The target is N-(5'-phosphoribosyl)anthranilate isomerase from Gammaproteobacteria.

Target sequence: MMPLVKICGLTDRISVMVAVDAGADAIGFVFAESVRRVSAQHAAGISAHVPQRVKKVAVMMHPSNDEWQKVRTSFQPDVLQTDLADFDYLEVPEGIEKWPVMREGAMPAGDALPEIFVYEGRASGSGETVNWQLAAQLAKRGKMILAGGLSIANVPAAIKQVAPFGVDVSSGVESAPGKKESTRIQAFINAVRAAGSAIEEEKV

Starting minibinder: MKLTRDTTPAEVREAVNELIRVLQRALGQRVEDARTMLRGLDITAEELKELARYFGDRYGAADDPEFAAMWREYVE

Computed backbone of the complex, before any changes:
């Protein structure tokens, strides 16, 4: 019942260590165009010695299979996060988890949802929240990692209203675009844990 | 030791090892993840100051005299 916590858009070793120490379940590195973009070699270097209990997530956007294979071999992630349709052509080895991104307003036809998925707005990294009432309906149908516009202030309400499998934050723990702030990372994770605990107490 | 921009990479590695030792003694079980990630860490003196500040704030610099003394040396 405790939500998975992902800290995304990490670009430096200190922020990686802080996220892990503070209790993040997953850490994300962006290989697509972004103020938070890193090379696969840099991501591998700053995430060296991260405990196996913490998932290393490669975040991509419409990569070619060649681009994905270069990231996979250099960074060696535990998870590939990219748009749902991208998995139709990408070669993802069995040992790497797939976290398809499903975007508000661009849902695929049909009833099938992936077992686990990241739900966010039309543009990754925009900082806008999705419609939480709709997100709550989708979260009942699969393991949703809720992303987009989450912050220390709003994540308790998001967890209560959406009941997601996990939450993902990037700009909400930064002092400036692309610059993580250690105290905000700690505070965000604490807020998630507190909200998760409160929900469990309400299930009496 | 005081950490300055003139602190050499070898001196920074020695300071990281001292931080590991103090964290192990002061924090016990929880230091394993930090110790693993700190092992062989190639960071600047300024980055180590930021780490020391983080650990001081999170774990209470006043709770342990040796950690508090190290904290003052690193952060100041």
């Amino acid at each position: 019942m405790m939500p998975l916590v992902k800290i995304c858009g990490l670009t430096d070793r200190i922020s990686v260590m802080v996220a892990v120490d503070a209790g993040a379940d997953a850490i994300g590195f962006v290989f697509a165009e972004s103020v938070r973009r890193v090379s696969a070699q840099h991501a591998a270097g700053i995430s060296a010695h991260v405990p196996q209990r913490v998932k290393k997530v490669a975040v991509m956007m419409h990569p070619s299979n060649d681009e994905w294979q270069k990231v996979r071999t250099s960074f060696q992630p535990d998870v590939l996060q990219t748009d749902l349709a991208d998995f139709d052509y990408l070669e993802v080895p069995e040992g790497i988890e797939k976290w398809p991104v499903m975007r508000e307003g661009a849902m695929p036809a049909g009833d099938a949802l992936p077992e686990i998925f990241v739900y966010e707005g039309r543009a990754s990294g925009s900082g806008e929240t999705v419609n939480w009432q709709l997100a709550a309906q989708l979260a009942k149908r699969g393991k949703m990692i809720l992303a987009g516009g989450l912050s220390i202030a709003n994540v308790p309400a998001a967890i209560k209203q959406v009941a997601p499998f996990g939450v993902d934050v990037s700009s909400g723990v930064e002092s400036a675009p692309g610059k993580k702030e250690s105290t905000r990372i700690q505070a965000f994770i604490n807020a998630v844990r507190a909200a998760g605990s409160a929900i469990e107490e309400e299930k009496v | 030791m005081k950490l300055t921009r003139d602190t050499t990479p070898a001196e920074v590695r020695e300071a990281v090892n001292e931080l590991i030792r103090v964290l192990q003694r002061a924090l016990g079980q929880r230091v394993e993840d930090a110790r693993t990630m700190l092992r062989g860490l190639d960071i600047t003196a300024e980055e180590l100051k930021e780490l020391a500040r983080y650990f001081g704030d999170r774990y209470g610099a006043a709770d342990d005299p040796e950690f508090a003394a190290m904290w003052r040396e690193y952060v100041e």

Every structure and change in binding here is computed, not measured.

Problem: Is the L41Y/I43L mutant predicted to bind more strongly or more weakly than the starting template?

Solution: Far more strongly. The start has no reliable placement on the target. In the mutant's loop, Tyr41 nestles against target Arg13, Met17, Ile46 and His49, hydrogen-bonding to the Ile46 and His49 backbones, while Leu43 only grazes Arg13 and Met17. The template, our best design so far, takes both mutations.

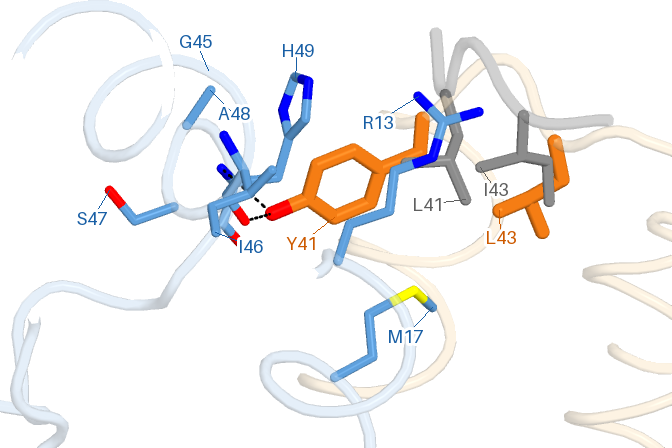
L41Y and I43L near target Arg13, Met17, Ile46 and His49, with old side chains gray, new ones orange and target residues blue. The close-ups each come from a single predicted structure, whose polar contacts are dashed; a bond that most other predictions lack is treated as absent in the text.

Problem: Is T36S/Y54L bad news for binding?

Solution: Yes, predicted binding suffers badly. On helix 2, either residue 36 just brushes target His49. On helix 3, Leu54 trades tyrosine's packing against target Val18 and Asp21, and its hydrogen bond to Asp21, for contact with Ser182. Binder Glu50 also leaves target Ile14.

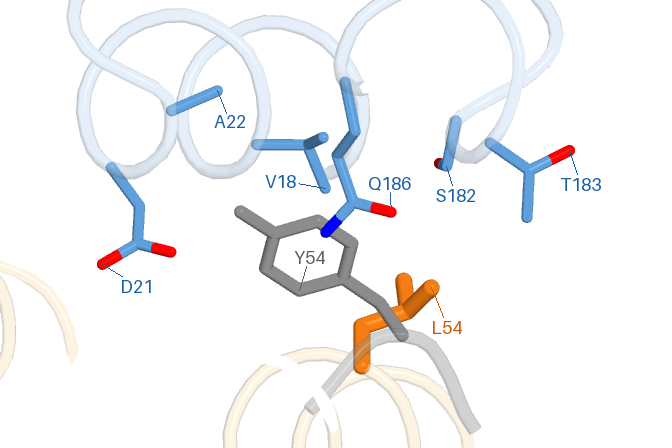
Y54L near target Val18, Asp21 and Ser182.

Problem: Which tag fits R5P/A34K: better, worse or tie?

Solution: Better, by prediction. Lys34 on helix 2 forms a salt bridge with target Asp21, which alanine hardly reaches. Loop position 5 makes no lasting target contact either way, though proline could stiffen it. Both mutations join the template.

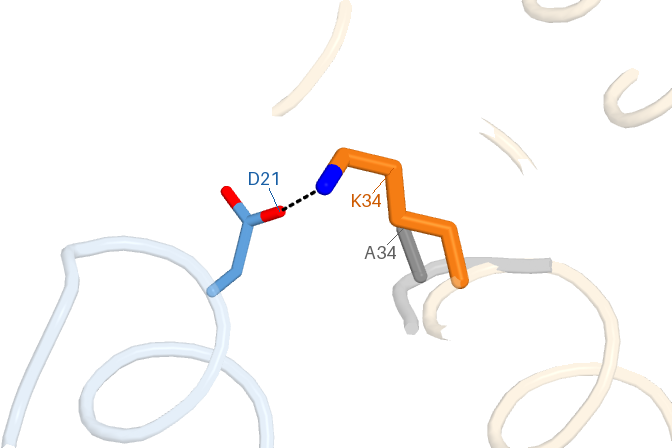
A34K beside target Asp21.

Problem: What happens to binding if we introduce D33L/E50S?

Solution: It is predicted to fall sharply. Leu33 on helix 2 still rests against target Pro51 but cannot replace aspartate's salt bridge to Arg53. On helix 3, the shorter Ser50 loses most of glutamate's contact with target Ile14.

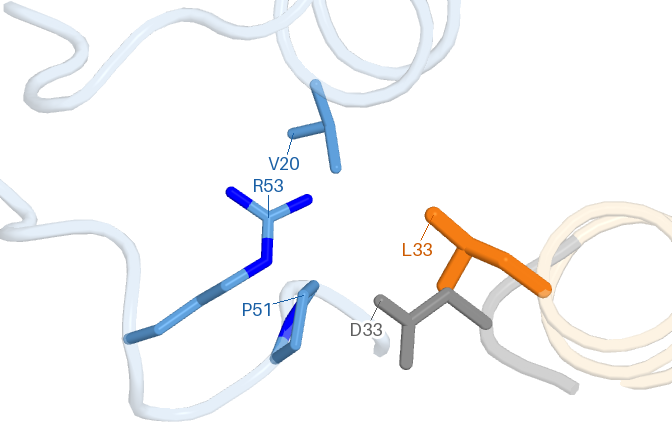
D33L near target Pro51 and Arg53.

Problem: Does Y41I/D42A make a stronger or weaker binder than the template?

Solution: A far weaker one, as modelled. Ile41 keeps target Arg13 and Met17 but loses the packing and hydrogen bonds at Ile46 and His49. Ala42 preserves the backbone hydrogen bond to Arg13, while binder Asp33 lets go of target Pro51 and Arg53.

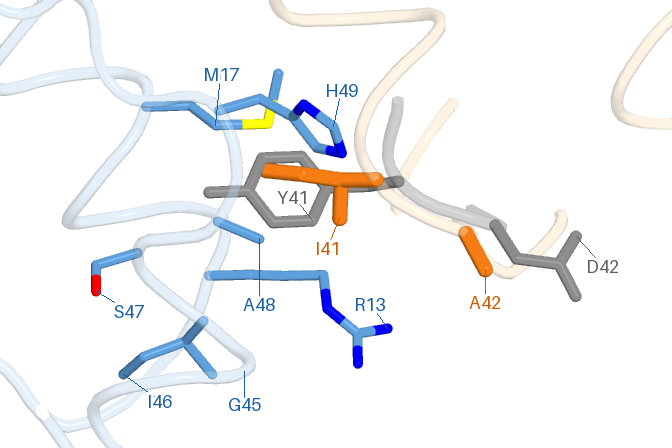
Y41I and D42A near target Arg13, Met17, Ile46 and His49.

Problem: Does D33G spell trouble?

Solution: Yes, computed binding drops steeply. Glycine has no side chain to lie against target Pro51 or pair with Arg53, and it may also loosen the helix. This lone mutation shows that Asp33 matters to the prediction.

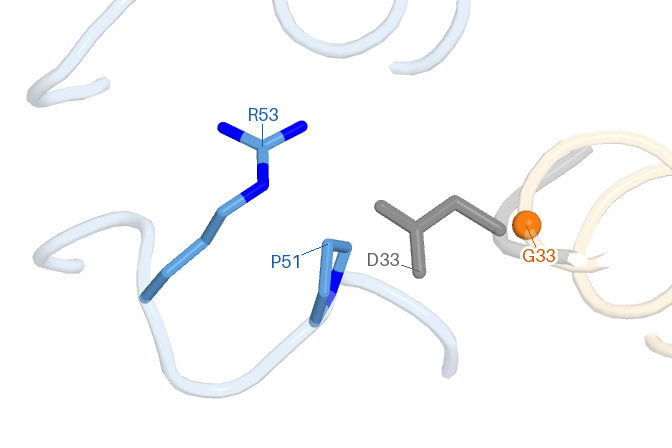
D33G near target Pro51 and Arg53.

Problem: Is D33R/E47N better, worse or a tie?

Solution: Far worse in the prediction, with no dependable binding position. In the template, Asp33 pairs with target Arg53, and Glu47 on helix 3 pairs with target Arg13 while touching Ile14. Removing both acids, and adding a positive charge near Arg53, plausibly spoils that charge match.

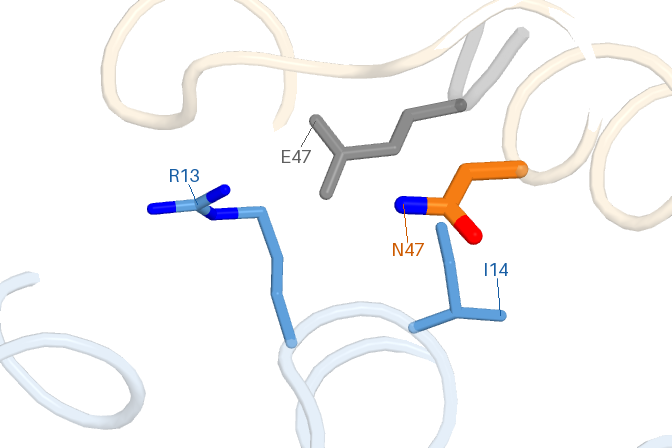
E47N near target Arg13 and Ile14.

Problem: Suppose we make L43Y/Y54H. How does binding respond?

Solution: Predicted binding decreases. His54 keeps tyrosine's contacts with target Val18 and Asp21, and Tyr43 settles against target Arg13 and Ile14. Binder Arg58 gains packing, while Tyr41 gains a hydrogen bond to target Gly45 but loses Met17. These mixed changes do not clearly explain the decline.

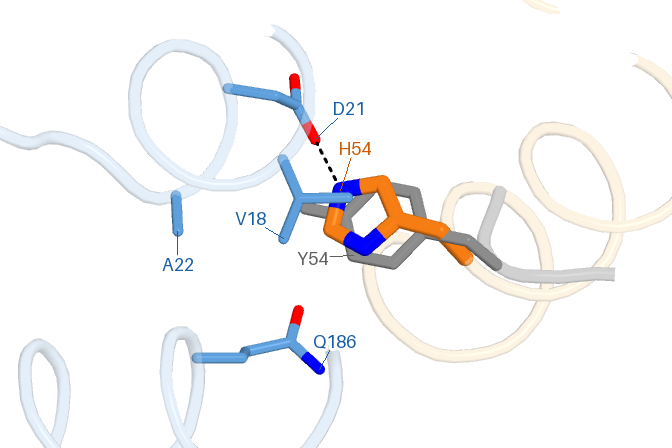
Y54H near target Val18 and Asp21.

Problem: Which describes K34A/G40A, stronger or weaker than the template?

Solution: Much weaker, by prediction. Ala34 gives up the salt bridge to target Asp21. At the end of helix 2, Ala40 presses against target His49 where glycine makes a backbone hydrogen bond, perhaps because space is tight. Extra packing by binder Tyr54 and Arg58 does not compensate.

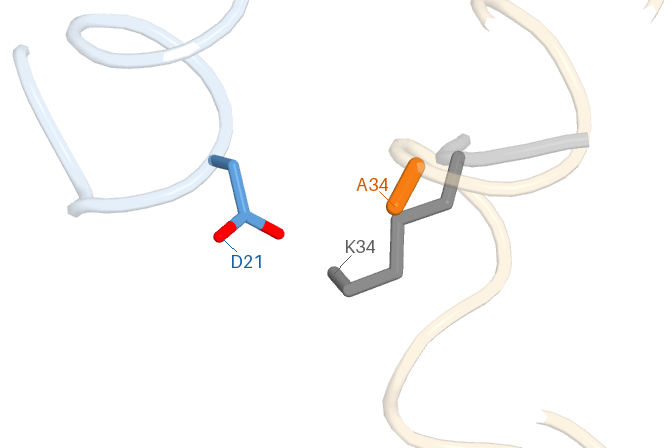
K34A beside target Asp21.

Problem: Is M37L/Y59N bad for binding?

Solution: Yes, modelled binding suffers greatly. Leu37 on helix 2 retains methionine's contacts with target Met17 and Val20. Asn59 on helix 3, apparently too short, loses tyrosine's packing and hydrogen bond with target Asp21. Binder Asp33 also slips off target Pro51.

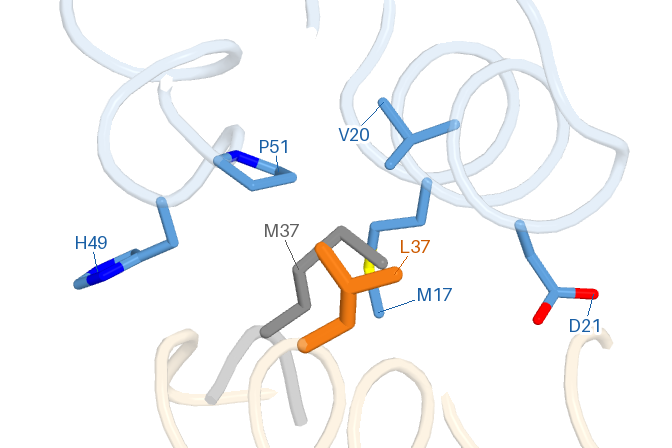
M37L near target Met17 and Val20.

Problem: Better, worse or tie for L38W?

Solution: Far worse, as computed. Leu38 on helix 2 has no stable target contact, whereas tryptophan reaches target Met17. Its bulk seems to disturb its neighbors: binder Tyr54 shifts its packing from target Asp21 toward Ser182, and binder Arg58 loses its salt bridge to Asp21.

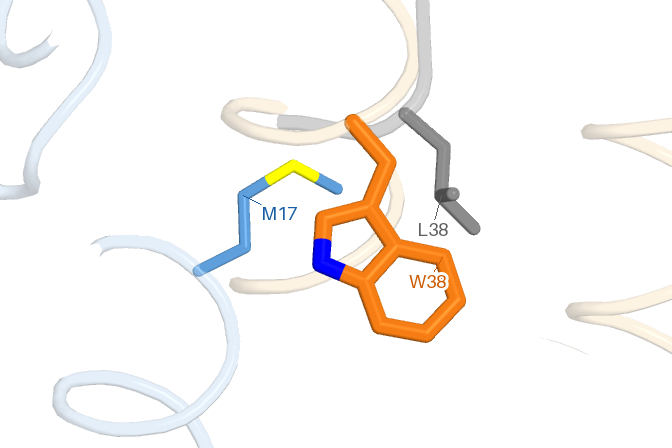
L38W beside target Met17.

Problem: What does introducing Y54N do to binding?

Solution: Predicted binding plunges. Asparagine only skims target Val18, Ser182, Thr183 and Gln186, losing tyrosine's packing and its hydrogen bond to target Asp21. A polar group without the ring's reach appears insufficient.

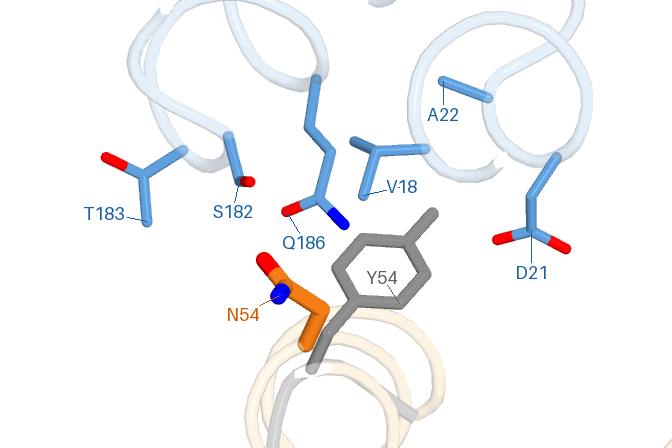
Y54N near target Val18, Asp21 and Gln186.

Problem: Is the A61L mutant a stronger or weaker binder than the template?

Solution: A stronger one, by prediction. Neither residue at this loop position holds a contact with the target, so the contacts leave the gain unexplained. A61L joins the template.

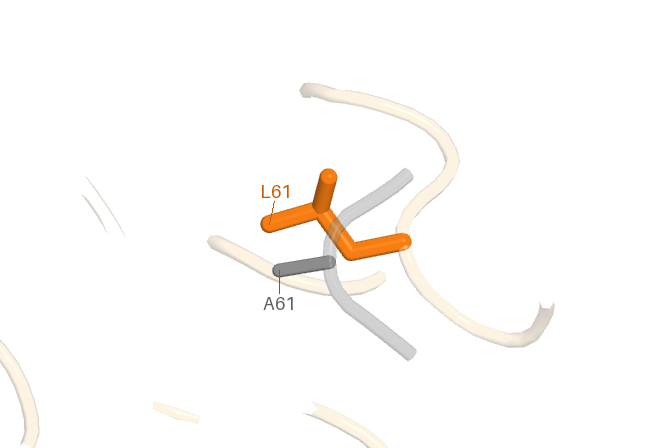
A61L, with no target residue close enough to draw.

Problem: Is K34A/W71F bad news?

Solution: No, predicted binding is about the same, and the template stays. Ala34 touches target Asp21 without the salt bridge, and position 71 on helix 4 stays off the interface. Unless W71F compensates, that bridge looks dispensable, which casts suspicion on G40A in the earlier K34A/G40A mutant.

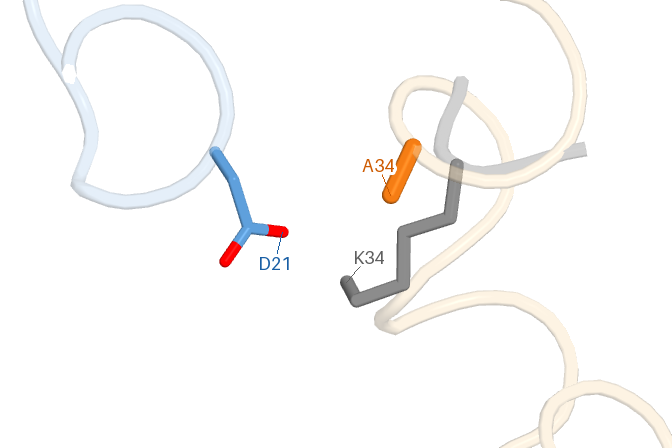
K34A next to target Asp21.

Problem: How would you tag Y41V: better, worse or tie?

Solution: Far worse, as modelled. Valine still meets target Arg13 and Met17 but, like isoleucine, lacks the length and hydroxyl to engage Ile46 and His49. Hydrophobicity alone seems inadequate here.

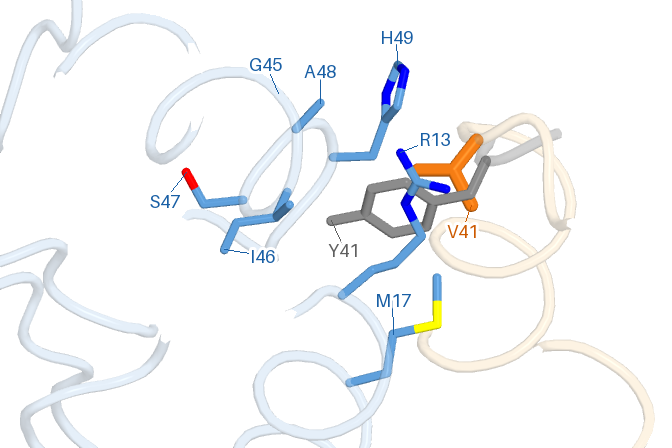
Y41V near target Arg13, Met17, Ile46 and His49.

Problem: If we introduce Y41A, where does binding go?

Solution: Sharply down, in the prediction. Ala41 touches target Arg13 and forms a backbone hydrogen bond to it, while binder Asp42 loses its own. Tyrosine's contacts with target Met17, Ile46 and His49 all vanish.

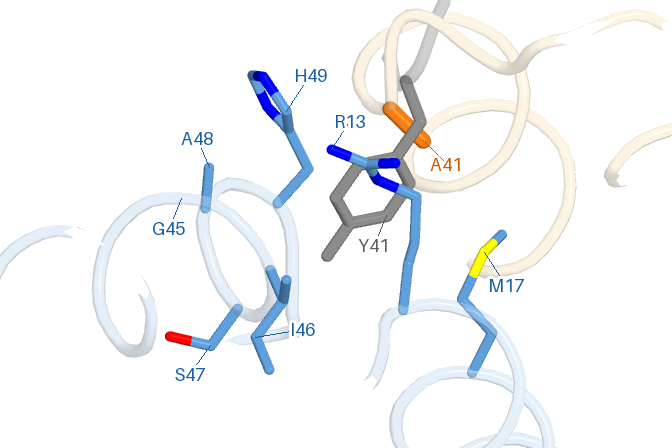
Y41A near target Arg13, Met17, Ile46 and His49.

Problem: Should D33S/G40A bind more strongly or more weakly than the template?

Solution: Far more weakly, as computed. Short, neutral Ser33 loses target Pro51 and Arg53. Ala40 again swaps a backbone hydrogen bond for packing at target His49, and binder Tyr41 exchanges its bond to His49 for one to target Gly45.

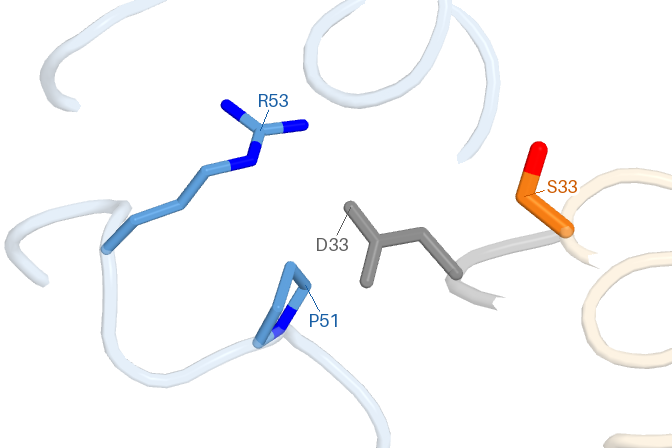
D33S near target Pro51 and Arg53.

Problem: Does E50I/R58W hurt binding?

Solution: Yes, predicted binding suffers severely, and the mutant cannot be placed reliably. On the template's helix 3, Glu50 lies against target Ile14, while Arg58 forms a salt bridge to target Asp21 and a hydrogen bond to Gln186. Tryptophan cannot supply that charge, though either mutation could be responsible.

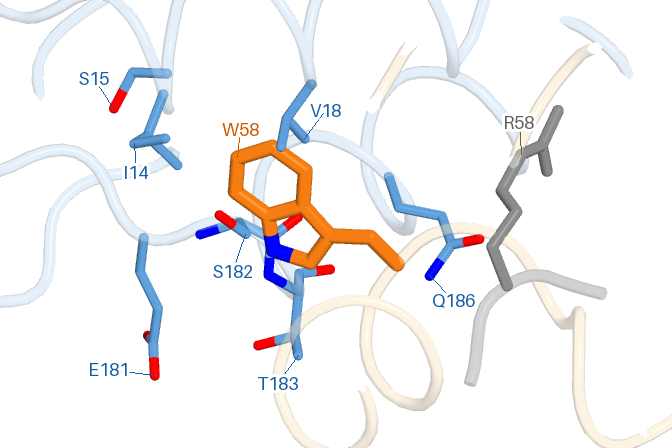
R58W laid onto the template's pose, near target Val18, Ser182 and Gln186.

The best design carries R5P, A34K, L41Y, I43L and A61L. It has a confidently modelled interface and is predicted to bind far better than the start.

Final sequence: MKLTPDTTPAEVREAVNELIRVLQRALGQRVEDKRTMLRGYDLTAEELKELARYFGDRYGLADDPEFAAMWREYVE

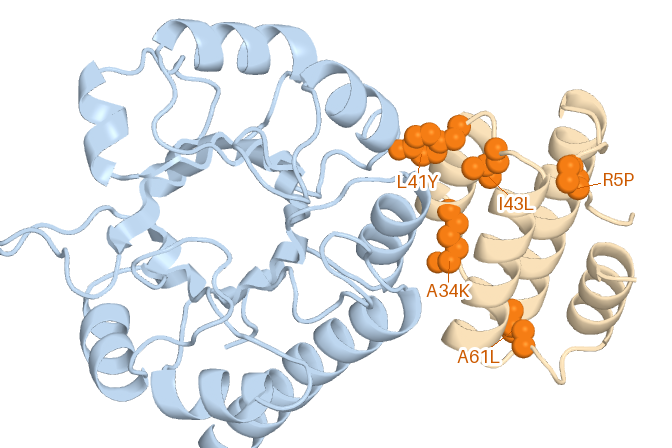
The final complex, with the target pale blue, the binder pale orange and side chains that differ from the start as orange spheres.

The predictions favor a binder with tyrosines that both pack and hydrogen-bond: Tyr41 reaching the backbone of target Ile46 and His49, and Tyr54 spanning target Val18 and Asp21. They also favor an acidic Asp33 opposite target Arg53.

Paired mutations give less direct support for keeping binder Gly40, Glu47 opposite target Arg13, Glu50 against target Ile14, and Arg58 and Tyr59 around target Asp21. Binder Met37 and Leu51 provide hydrophobic cover for target Met17. Leu61 helps without a steady contact, and the charge of Lys34 looks optional.

The predictions argue against small or aliphatic replacements for Tyr41 and Tyr54, removing the acids that face the target's arginines, and tryptophan's bulk at position 38, even though it adds a contact.